Scientist: What does the binder cover on this target? The target is an SRPBCC family protein from Alphaproteobacteria, and the binder is a nanobody. Residues are numbered sequentially along each chain.
Target sequence: MTTIQKTVRINADIDSVWAKISDTAGISNLIGFLASSVQNGDTRTCTLDQGGELVEKIISVDPKLKRVMYSITKSPLNMEFHAASMQVNETENGSELVWTVDLLPPESVEHMEPMLAGACADMETTLAS
Starting binder sequence: EVQLVESGGGLVQAGGSLRLFCAASGFDVSKARVAWLRQAPGKRREWVALIFRSGRTLYADSVKDRFTISRDNAKNTVSLQMNSLKPEDTAIYFCARPEGYYILLWGQGTQVTVSS

Backbone model:
């Protein structure tokens, strides 16, 4: 059983951060290893910078909670289960993103975690701009 | 054929230093992300350091300020300088090429043992 959770501190107000997170079609503007993202309805297709493709289902975009939930439904990493949430919170000095990923099988963690860490490092800057 | 070969492992006393090397063939390290991972006995393989195409580096909290990842484009190698080593750093260290959300390739690993 595996849950990966990352917290990103962002020097920007919550409304500006939420505007970027809630624009689900624009995710490739936030994360450097995504070469492109295209969304049609609730299906988001991302092209990876070194080749390959992610197909994701946007499950919810909740402006009251300031939370997006999605799942990877097709990827080069053949997972049995994937669900993820991006929760935006206000902090004393700005905002934070809490990114939680649940996945199976447990062996997927060693592949996913370094990519999430890289995405979080990108978002520290791109969510603040 | 794409390959990664790790070297430079060995036995070192706590507080010491060691430098690991990853020789890449079949691809250009300057055009790929390269990661170091490690696996301690009885534990899950964990990410340690990452170098991006741009040269930007990122480290796991457990090794931050002690380890430095770098690359030599002329030799097509990536290295990991490990300083202030602790017994908890004892592991097999793997060089890997991540691609998106997965790792396409890694080597057979090199053993690092830190004695107290």

Colleague: It covers one face of a helix, from about P106 to D122 on the target, plus neighbouring strands and loops that include the target's F33, L48, D49, Q50, L54, P76 and L77. Much of that surface is nonpolar, with M112, P114, M115 and A117 on the helix, but acidic residues such as D49, E110 and D122 sit around it. The structures are computed, and so is every verdict on whether a replacement raises, lowers or preserves binding; nothing here is measured.

Scientist: For my report I need a short answer: what is the expected effect of Y101L on binding?

Colleague: It is expected to diminish binding, so the working design stays as it is. Y101, in the binder's CDR3, lies against the target's F33, L54, M112 and M115. The leucine variant has no pose reliable enough to read contacts from. Leucine is smaller and has no aromatic ring, which probably costs contact with this nonpolar patch.

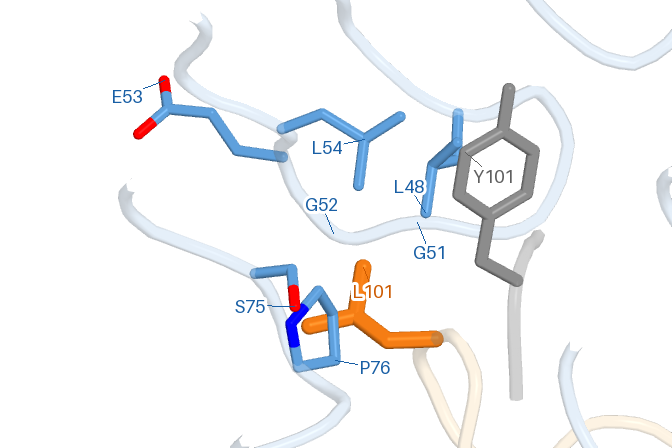
Y101L, laid onto the earlier design's pose, with the old side chain in gray, the new one in orange and target residues including L48, L54, S75 and P76 in blue. Throughout, dashed lines are the polar contacts of just the one model drawn; the text follows the consensus of the predictions, so the two can differ.

Scientist: State how the paired replacement R33Y and R56T alters the interaction between the binder and the target.

Colleague: The interaction is predicted to be diminished, and neither replacement is kept. In the working design, R33 in CDR1 forms a salt bridge with the target's D49 and touches F33. R56 in CDR2 forms another with D122, and its side chain hydrogen-bonds to the backbone of A121. Both replacements remove a positive charge that faces an acidic residue, which may be the cost. The variant's pose is uncertain, and the pair can't show which change matters.

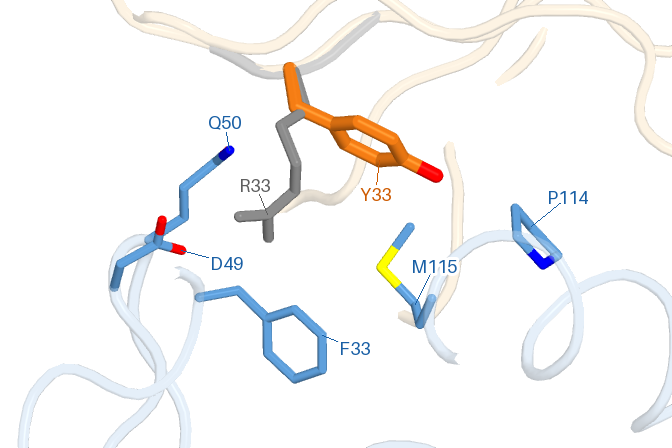
R33Y, laid onto the earlier design's pose, with the target's F33, D49, Q50, P114 and M115.

Scientist: Real talk, is Y101I bad news for binding?

Colleague: Yes, binding is predicted to suffer, and Y101 stays. The same CDR3 contacts are at stake: the target's F33, L54, M112 and M115. Again the variant's pose is too doubtful to show what replaces them. Isoleucine is nonpolar but has no ring, so it probably covers less of this patch than tyrosine does.

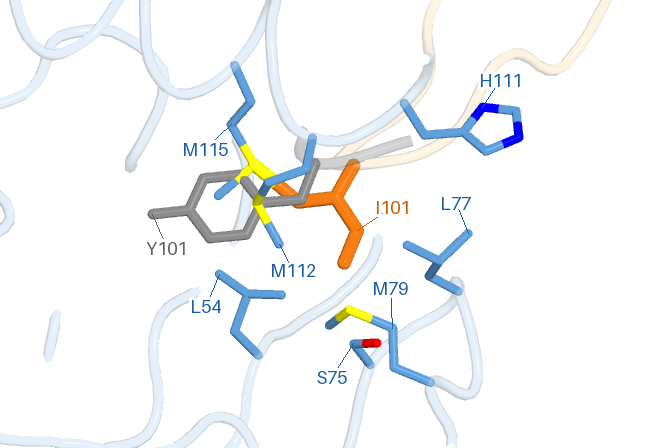
Y101I, with target residues including L54, L77, M112 and M115.

Scientist: Classify the effect of L58V on binding to the target as increased, decreased or unchanged.

Colleague: Increased, according to the prediction, by a plain margin. V58 joins the working design. L58, in CDR2, touches the target's A117 and A121, while V58 touches only A117. Elsewhere, the framework residue W106 loses its contact with the target's E110. The contacts shrink, so they don't explain the gain.

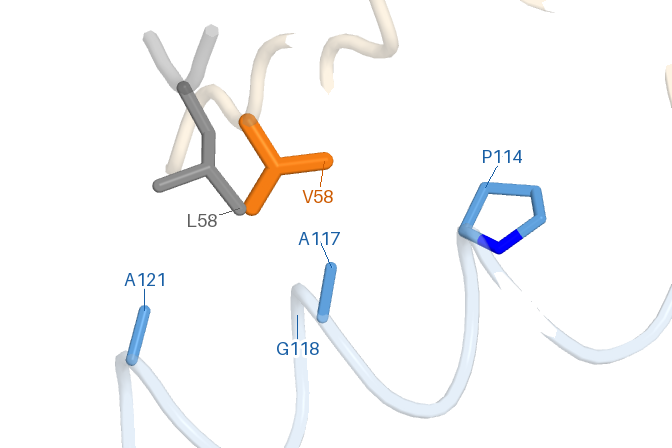
L58V, with the target's P114, A117, G118 and A121.

Scientist: Does P98F do anything to binding at all?

Colleague: Yes, it is predicted to strengthen it by a large margin, and F98 is carried forward. P98, in CDR3, offers only a backbone hydrogen bond to the target's Q50. F98 lies against H111, P114 and M115 on the target's helix. Around it, W47 gains contact with E113, W106 regains E110, and Y101 gains a hydrogen bond to S75, while R33 loses a backbone hydrogen bond to Q50. A large aromatic side chain probably suits this mostly nonpolar stretch of helix.

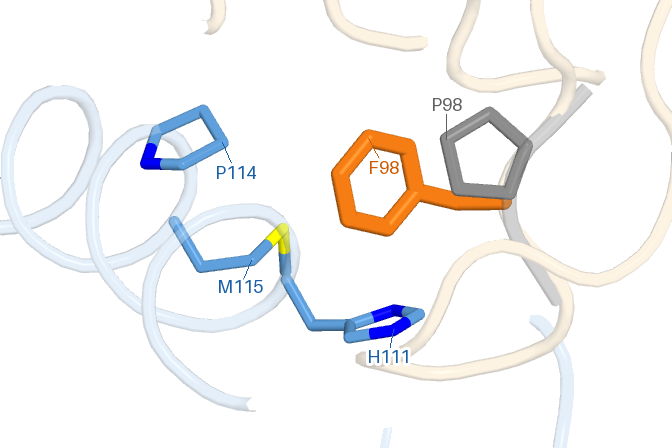
P98F, with the target's H111, P114 and M115.

Scientist: Should K31R together with V58T go into the affinity-maturation round?

Colleague: No; the pair is predicted to undermine binding, and the working design keeps K31 and V58. Both positions hold their direct contacts: residue 31, in CDR1, keeps its backbone hydrogen bond to the target's Q50, and residue 58 still touches A117. The losses are nearby, where F52 no longer touches M115 and R56 no longer touches A121. Threonine is more polar than valine, which may suit the alanine surface less, but K31R can't be ruled out as the cause.

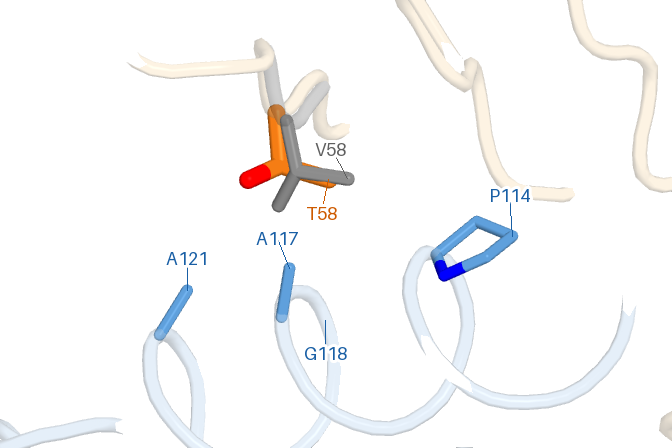
V58T, with the target's P114, A117, G118 and A121.

Scientist: In brief, what is the expected effect of R56Q with Y101K?

Colleague: It is expected to diminish binding severely, so neither is adopted. R56 touches the target's A121 and D122 and forms a salt bridge with D122. Y101 now touches L48, L54, S75, P76, L77, M112 and M115, and hydrogen-bonds to S75. No dependable pose shows what the new residues do. Glutamine can't form the salt bridge, and lysine brings a charge to a mostly nonpolar patch; either could be responsible.

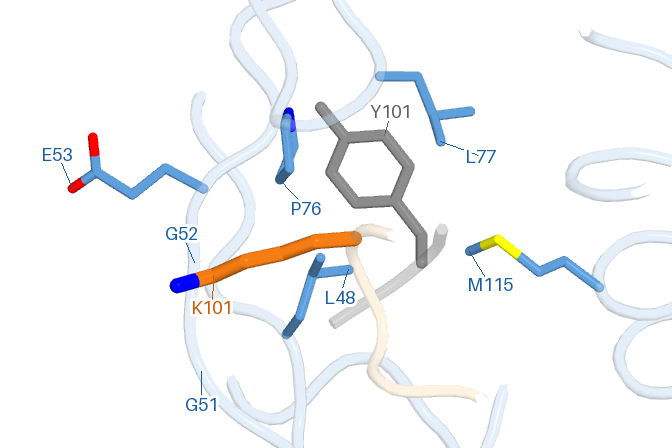
Y101K, with target residues including L48, E53, L77 and M115.

Scientist: How does G100Q alter the interaction between the binder and the target?

Colleague: The interaction is predicted to be diminished, and G100 stays. This CDR3 glycine makes only marginal contact with the target's L48, Q50, G51 and M115. Q100 gains contacts of its own, with L48, G51 and P76, and its side chain hydrogen-bonds to the backbone of G51. But F52 loses F33 and M115, and R53 loses its hydrogen bond to the backbone of D49. The longer side chain may be disturbing its neighbours' fit.

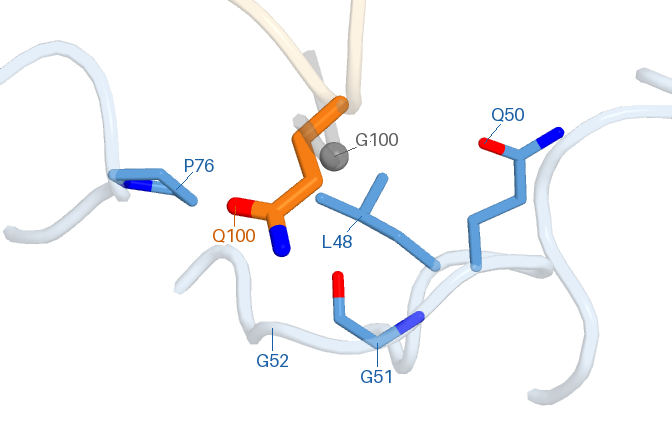
G100Q, with target residues including L48, Q50, G51 and P76.

Scientist: Real talk, is R53Y plus F98T bad news?

Colleague: Yes, binding is predicted to suffer badly, and both original residues stay. R53, in CDR2, touches the target's Q50, and its side chain hydrogen-bonds to the backbone of D49. F98 covers H111, P114 and M115. The variant's pose is too uncertain to trace either change. Threonine is much smaller than phenylalanine and has no ring, so lost helix contact is a likely factor, though R53Y may share the blame.

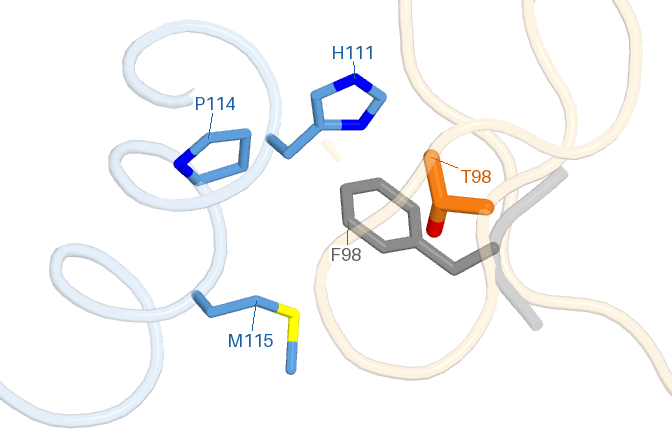
F98T, with the target's H111, P114 and M115.

Scientist: Increased, decreased or unchanged: where does F52L fall?

Colleague: Roughly unchanged, by prediction, so the working design keeps F52. This CDR2 phenylalanine touches the target's F33, M115 and G118, while L52 only grazes G118 and D122. R33 also loses a hydrogen bond to Q50, L50 loses P114, and R53 loses its hydrogen bond to the backbone of D49. In return, R53 forms a salt bridge with D49, and R56 forms one with E124 and a hydrogen bond to the backbone of A121. These new polar contacts may offset the losses.

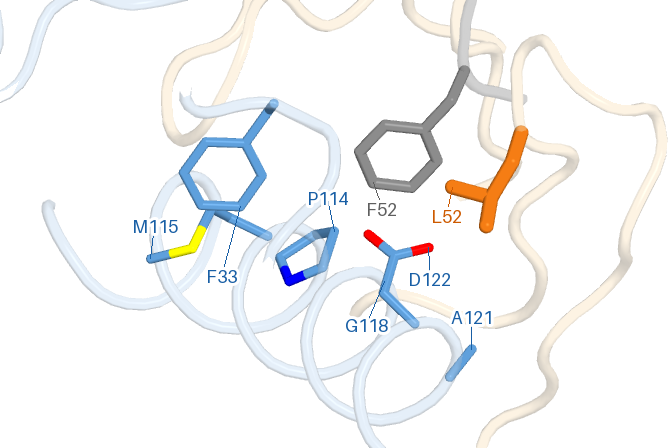
F52L, with target residues including F33, M115, G118 and D122.

Scientist: Does V58N do anything to binding?

Colleague: Yes, it is predicted to weaken it greatly, and V58 stays. V58 rests on the target's A117, whereas N58 makes only faint contact with A117, G118 and A121. Nearby, L37 loses E110, F52 loses M115 and R56 loses A121. Asparagine's polar side chain is probably a poor match for this alanine-rich surface.

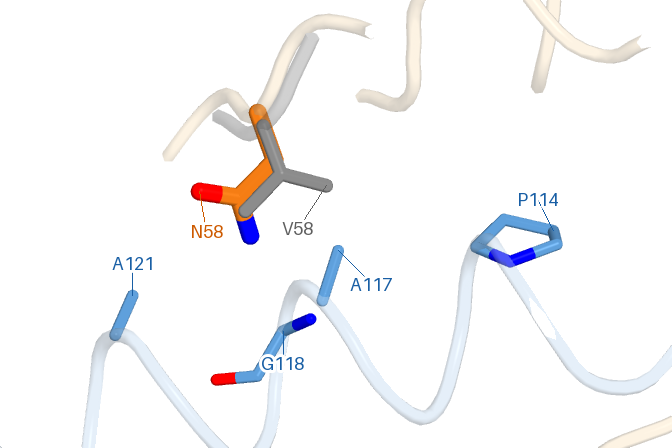
V58N, with the target's P114, A117, G118 and A121.

Scientist: Should R56V go into the affinity-maturation round?

Colleague: No; it is predicted to undermine binding, so R56 remains. The arginine touches the target's A121 and D122 and forms a salt bridge with D122. V56 only skims those two residues. V58 gains contact with G118, while L37 loses E110. Valine has no charge to pair with D122, which is the likely reason.

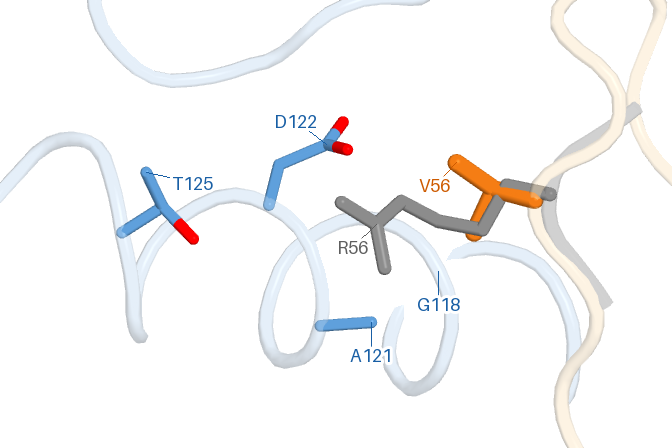
R56V, with the target's G118, A121, D122 and T125.

Scientist: And the expected effect of F52I?

Colleague: It is expected to diminish binding, and F52 stays. Isoleucine gives up the target's F33, M115 and G118 and has only slight contact with D122. R53 loses its hydrogen bond to the backbone of D49, and R56 loses its packing against D122. F52L also gives up most of these contacts, but it comes with new salt bridges that are absent here, which may be why the two differ.

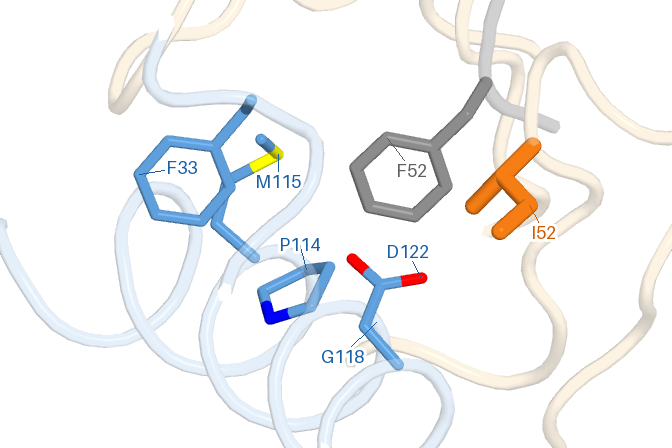
F52I, with target residues including F33, M115, G118 and D122.

Scientist: State how Y101L alters the interaction now that the working design carries V58 and F98.

Colleague: The interaction is again predicted to be diminished, and Y101 stays. This time the contacts can be read. L101 keeps the target's L48, L54 and M115 but loses S75, P76, L77 and M112, along with the hydrogen bond to S75. L37 also loses E110, and F52 loses F33. Leucine's smaller side chain, with no hydroxyl, probably accounts for much of this.

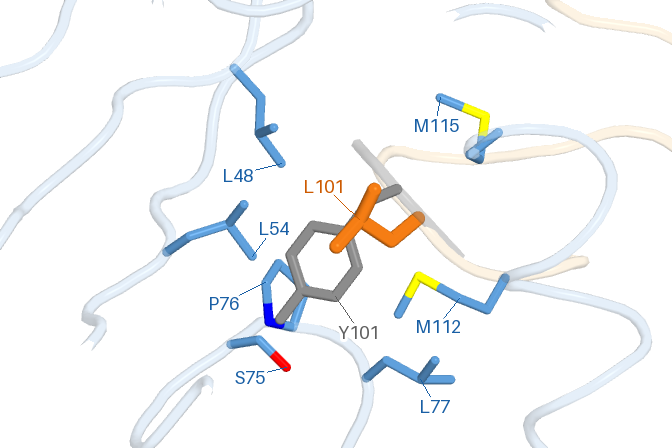
Y101L in the later working design, with target residues including L54, S75, L77 and M112.

Scientist: Is F52Y bad news for binding?

Colleague: Yes, binding is predicted to suffer badly, so F52 stays. Y52 keeps the target's F33 and G118 but loses M115. V58 gains G118, while R33 loses its hydrogen bond to Q50 and L37 loses E110. The ring is still there, so the added polar hydroxyl may be what fits poorly, though these contact changes look modest for so large a drop.

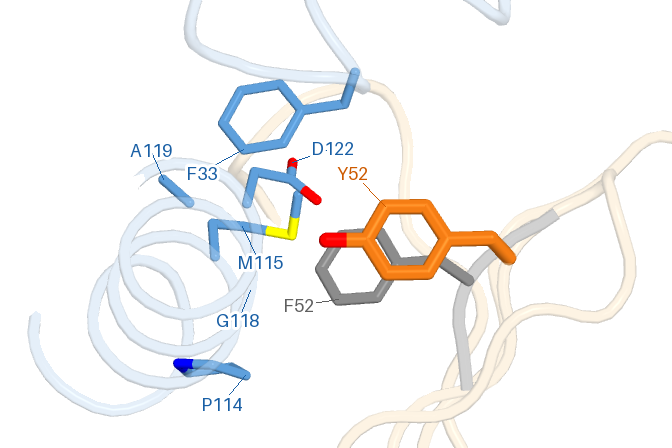
F52Y, with target residues including F33, P114, M115 and G118.

Scientist: Classify the effect of L50Y combined with R53S.

Colleague: Decreased, by a large predicted margin, and neither is adopted. L50, in CDR2, touches the target's P114; Y50 keeps that and adds M115. S53 hydrogen-bonds to Q50 but loses arginine's bond to the backbone of D49. I103 gains E110, but R33 loses both Q50 and M115, and F52 loses M115. The bulkier tyrosine may be crowding its neighbours, but the pair doesn't separate its effect from the serine's.

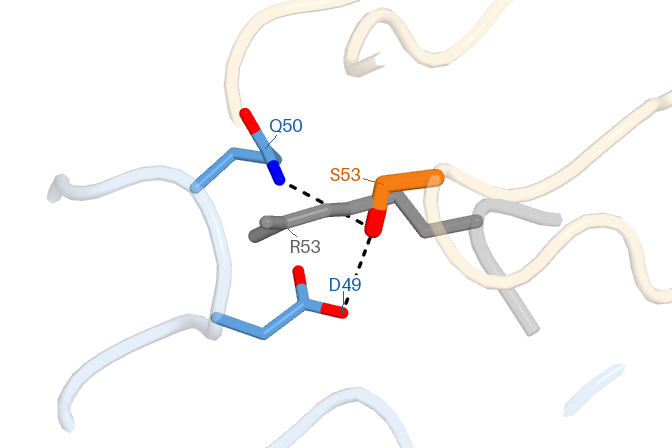
R53S, with the target's D49 and Q50.

Scientist: Does G100S with Y101K do anything to binding?

Colleague: Yes, it is predicted to weaken it greatly, and the working design keeps G100 and Y101. The glycine's contacts are marginal, while Y101 has its broad set around the target's L48, L54, L77 and M115 and its hydrogen bond to S75. The variant's pose can't be trusted in detail. Lysine's charge in a mostly nonpolar patch is a plausible cause, but the serine came with it.

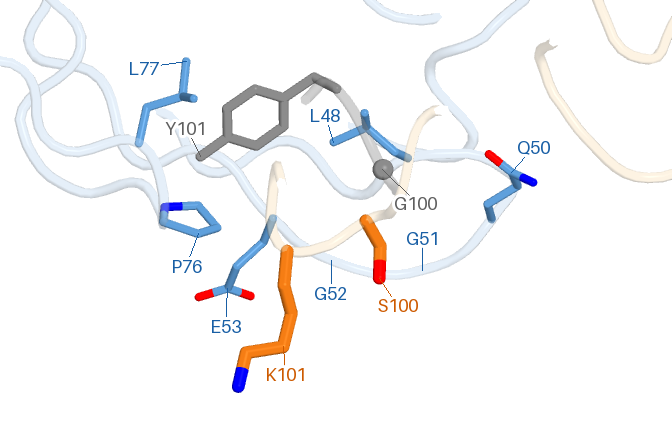
Y101K and G100S, laid onto the earlier design's pose, with target residues including L48, Q50, G51 and L77.

Scientist: Should A32Y with R33Y go into the affinity-maturation round?

Colleague: Yes; the pair is predicted to boost binding plainly, and both are carried forward. In CDR1, A32 barely meets the target's Q50, while Y32 lies against it. R33 has a salt bridge with D49, a hydrogen bond to Q50 and contact with M115. Y33 gives up the salt bridge but hydrogen-bonds to D49 and to the backbone of F33, makes a backbone hydrogen bond to Q50, and touches L48, D49, Q50 and M115. V58 gains G118, and F98 loses H111. Tyrosine combines a ring with a hydroxyl, which probably suits this mixed surface, but the two tyrosines can't be credited separately.

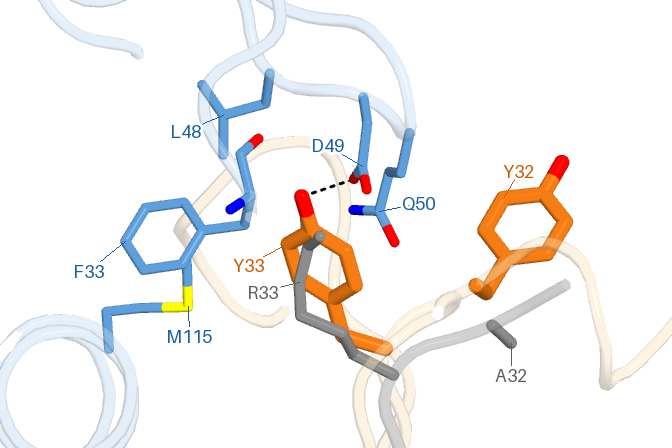
R33Y and A32Y, with the target's F33, L48, D49, Q50 and M115.

Scientist: Which design leads overall, then?

Colleague: The working design as it now stands, with A32Y, R33Y, L58V and P98F. It is predicted to bind far better than the starting design, though whether it really binds is unknown.
Final binder sequence: EVQLVESGGGLVQAGGSLRLFCAASGFDVSKYYVAWLRQAPGKRREWVALIFRSGRTVYADSVKDRFTISRDNAKNTVSLQMNSLKPEDTAIYFCARFEGYYILLWGQGTQVTVSS

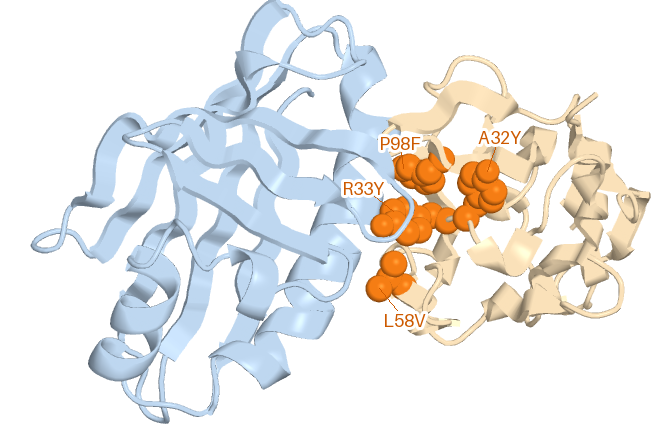
The whole final complex, with the target in pale blue, the binder in pale orange and the side chains that differ from the start as orange spheres.

Scientist: So what does this target want from a binder?

Colleague: The predictions favor aromatic side chains over the nonpolar surface. Y101 spans the target's L48, L54, I72, M112 and M115, and both leucine and isoleucine fall short there. Lysine does badly too, though only ever in pairs. F98 against P114 and M115 is the largest single gain. At position 52, phenylalanine is favored over isoleucine and tyrosine, while leucine comes out about level.

Position 58, beside A117 and G118, favors a small nonpolar residue. Valine beats leucine and asparagine, and threonine fails alongside K31R. Position 56 favors arginine, which pairs with D122: valine alone is worse, and threonine and glutamine do poorly in pairs. R53 looks worth keeping, but it was only ever replaced together with another residue. G100 is best left small, since glutamine hurts despite its new contacts. In CDR1, the tyrosines at 32 and 33 are favored as a pair. R33Y did poorly earlier alongside R56T, so its value may depend on its partners.

The things to avoid are polar side chains against the alanines, loss of the charge facing D122, and judging a replacement by its own new contacts while its neighbours lose theirs.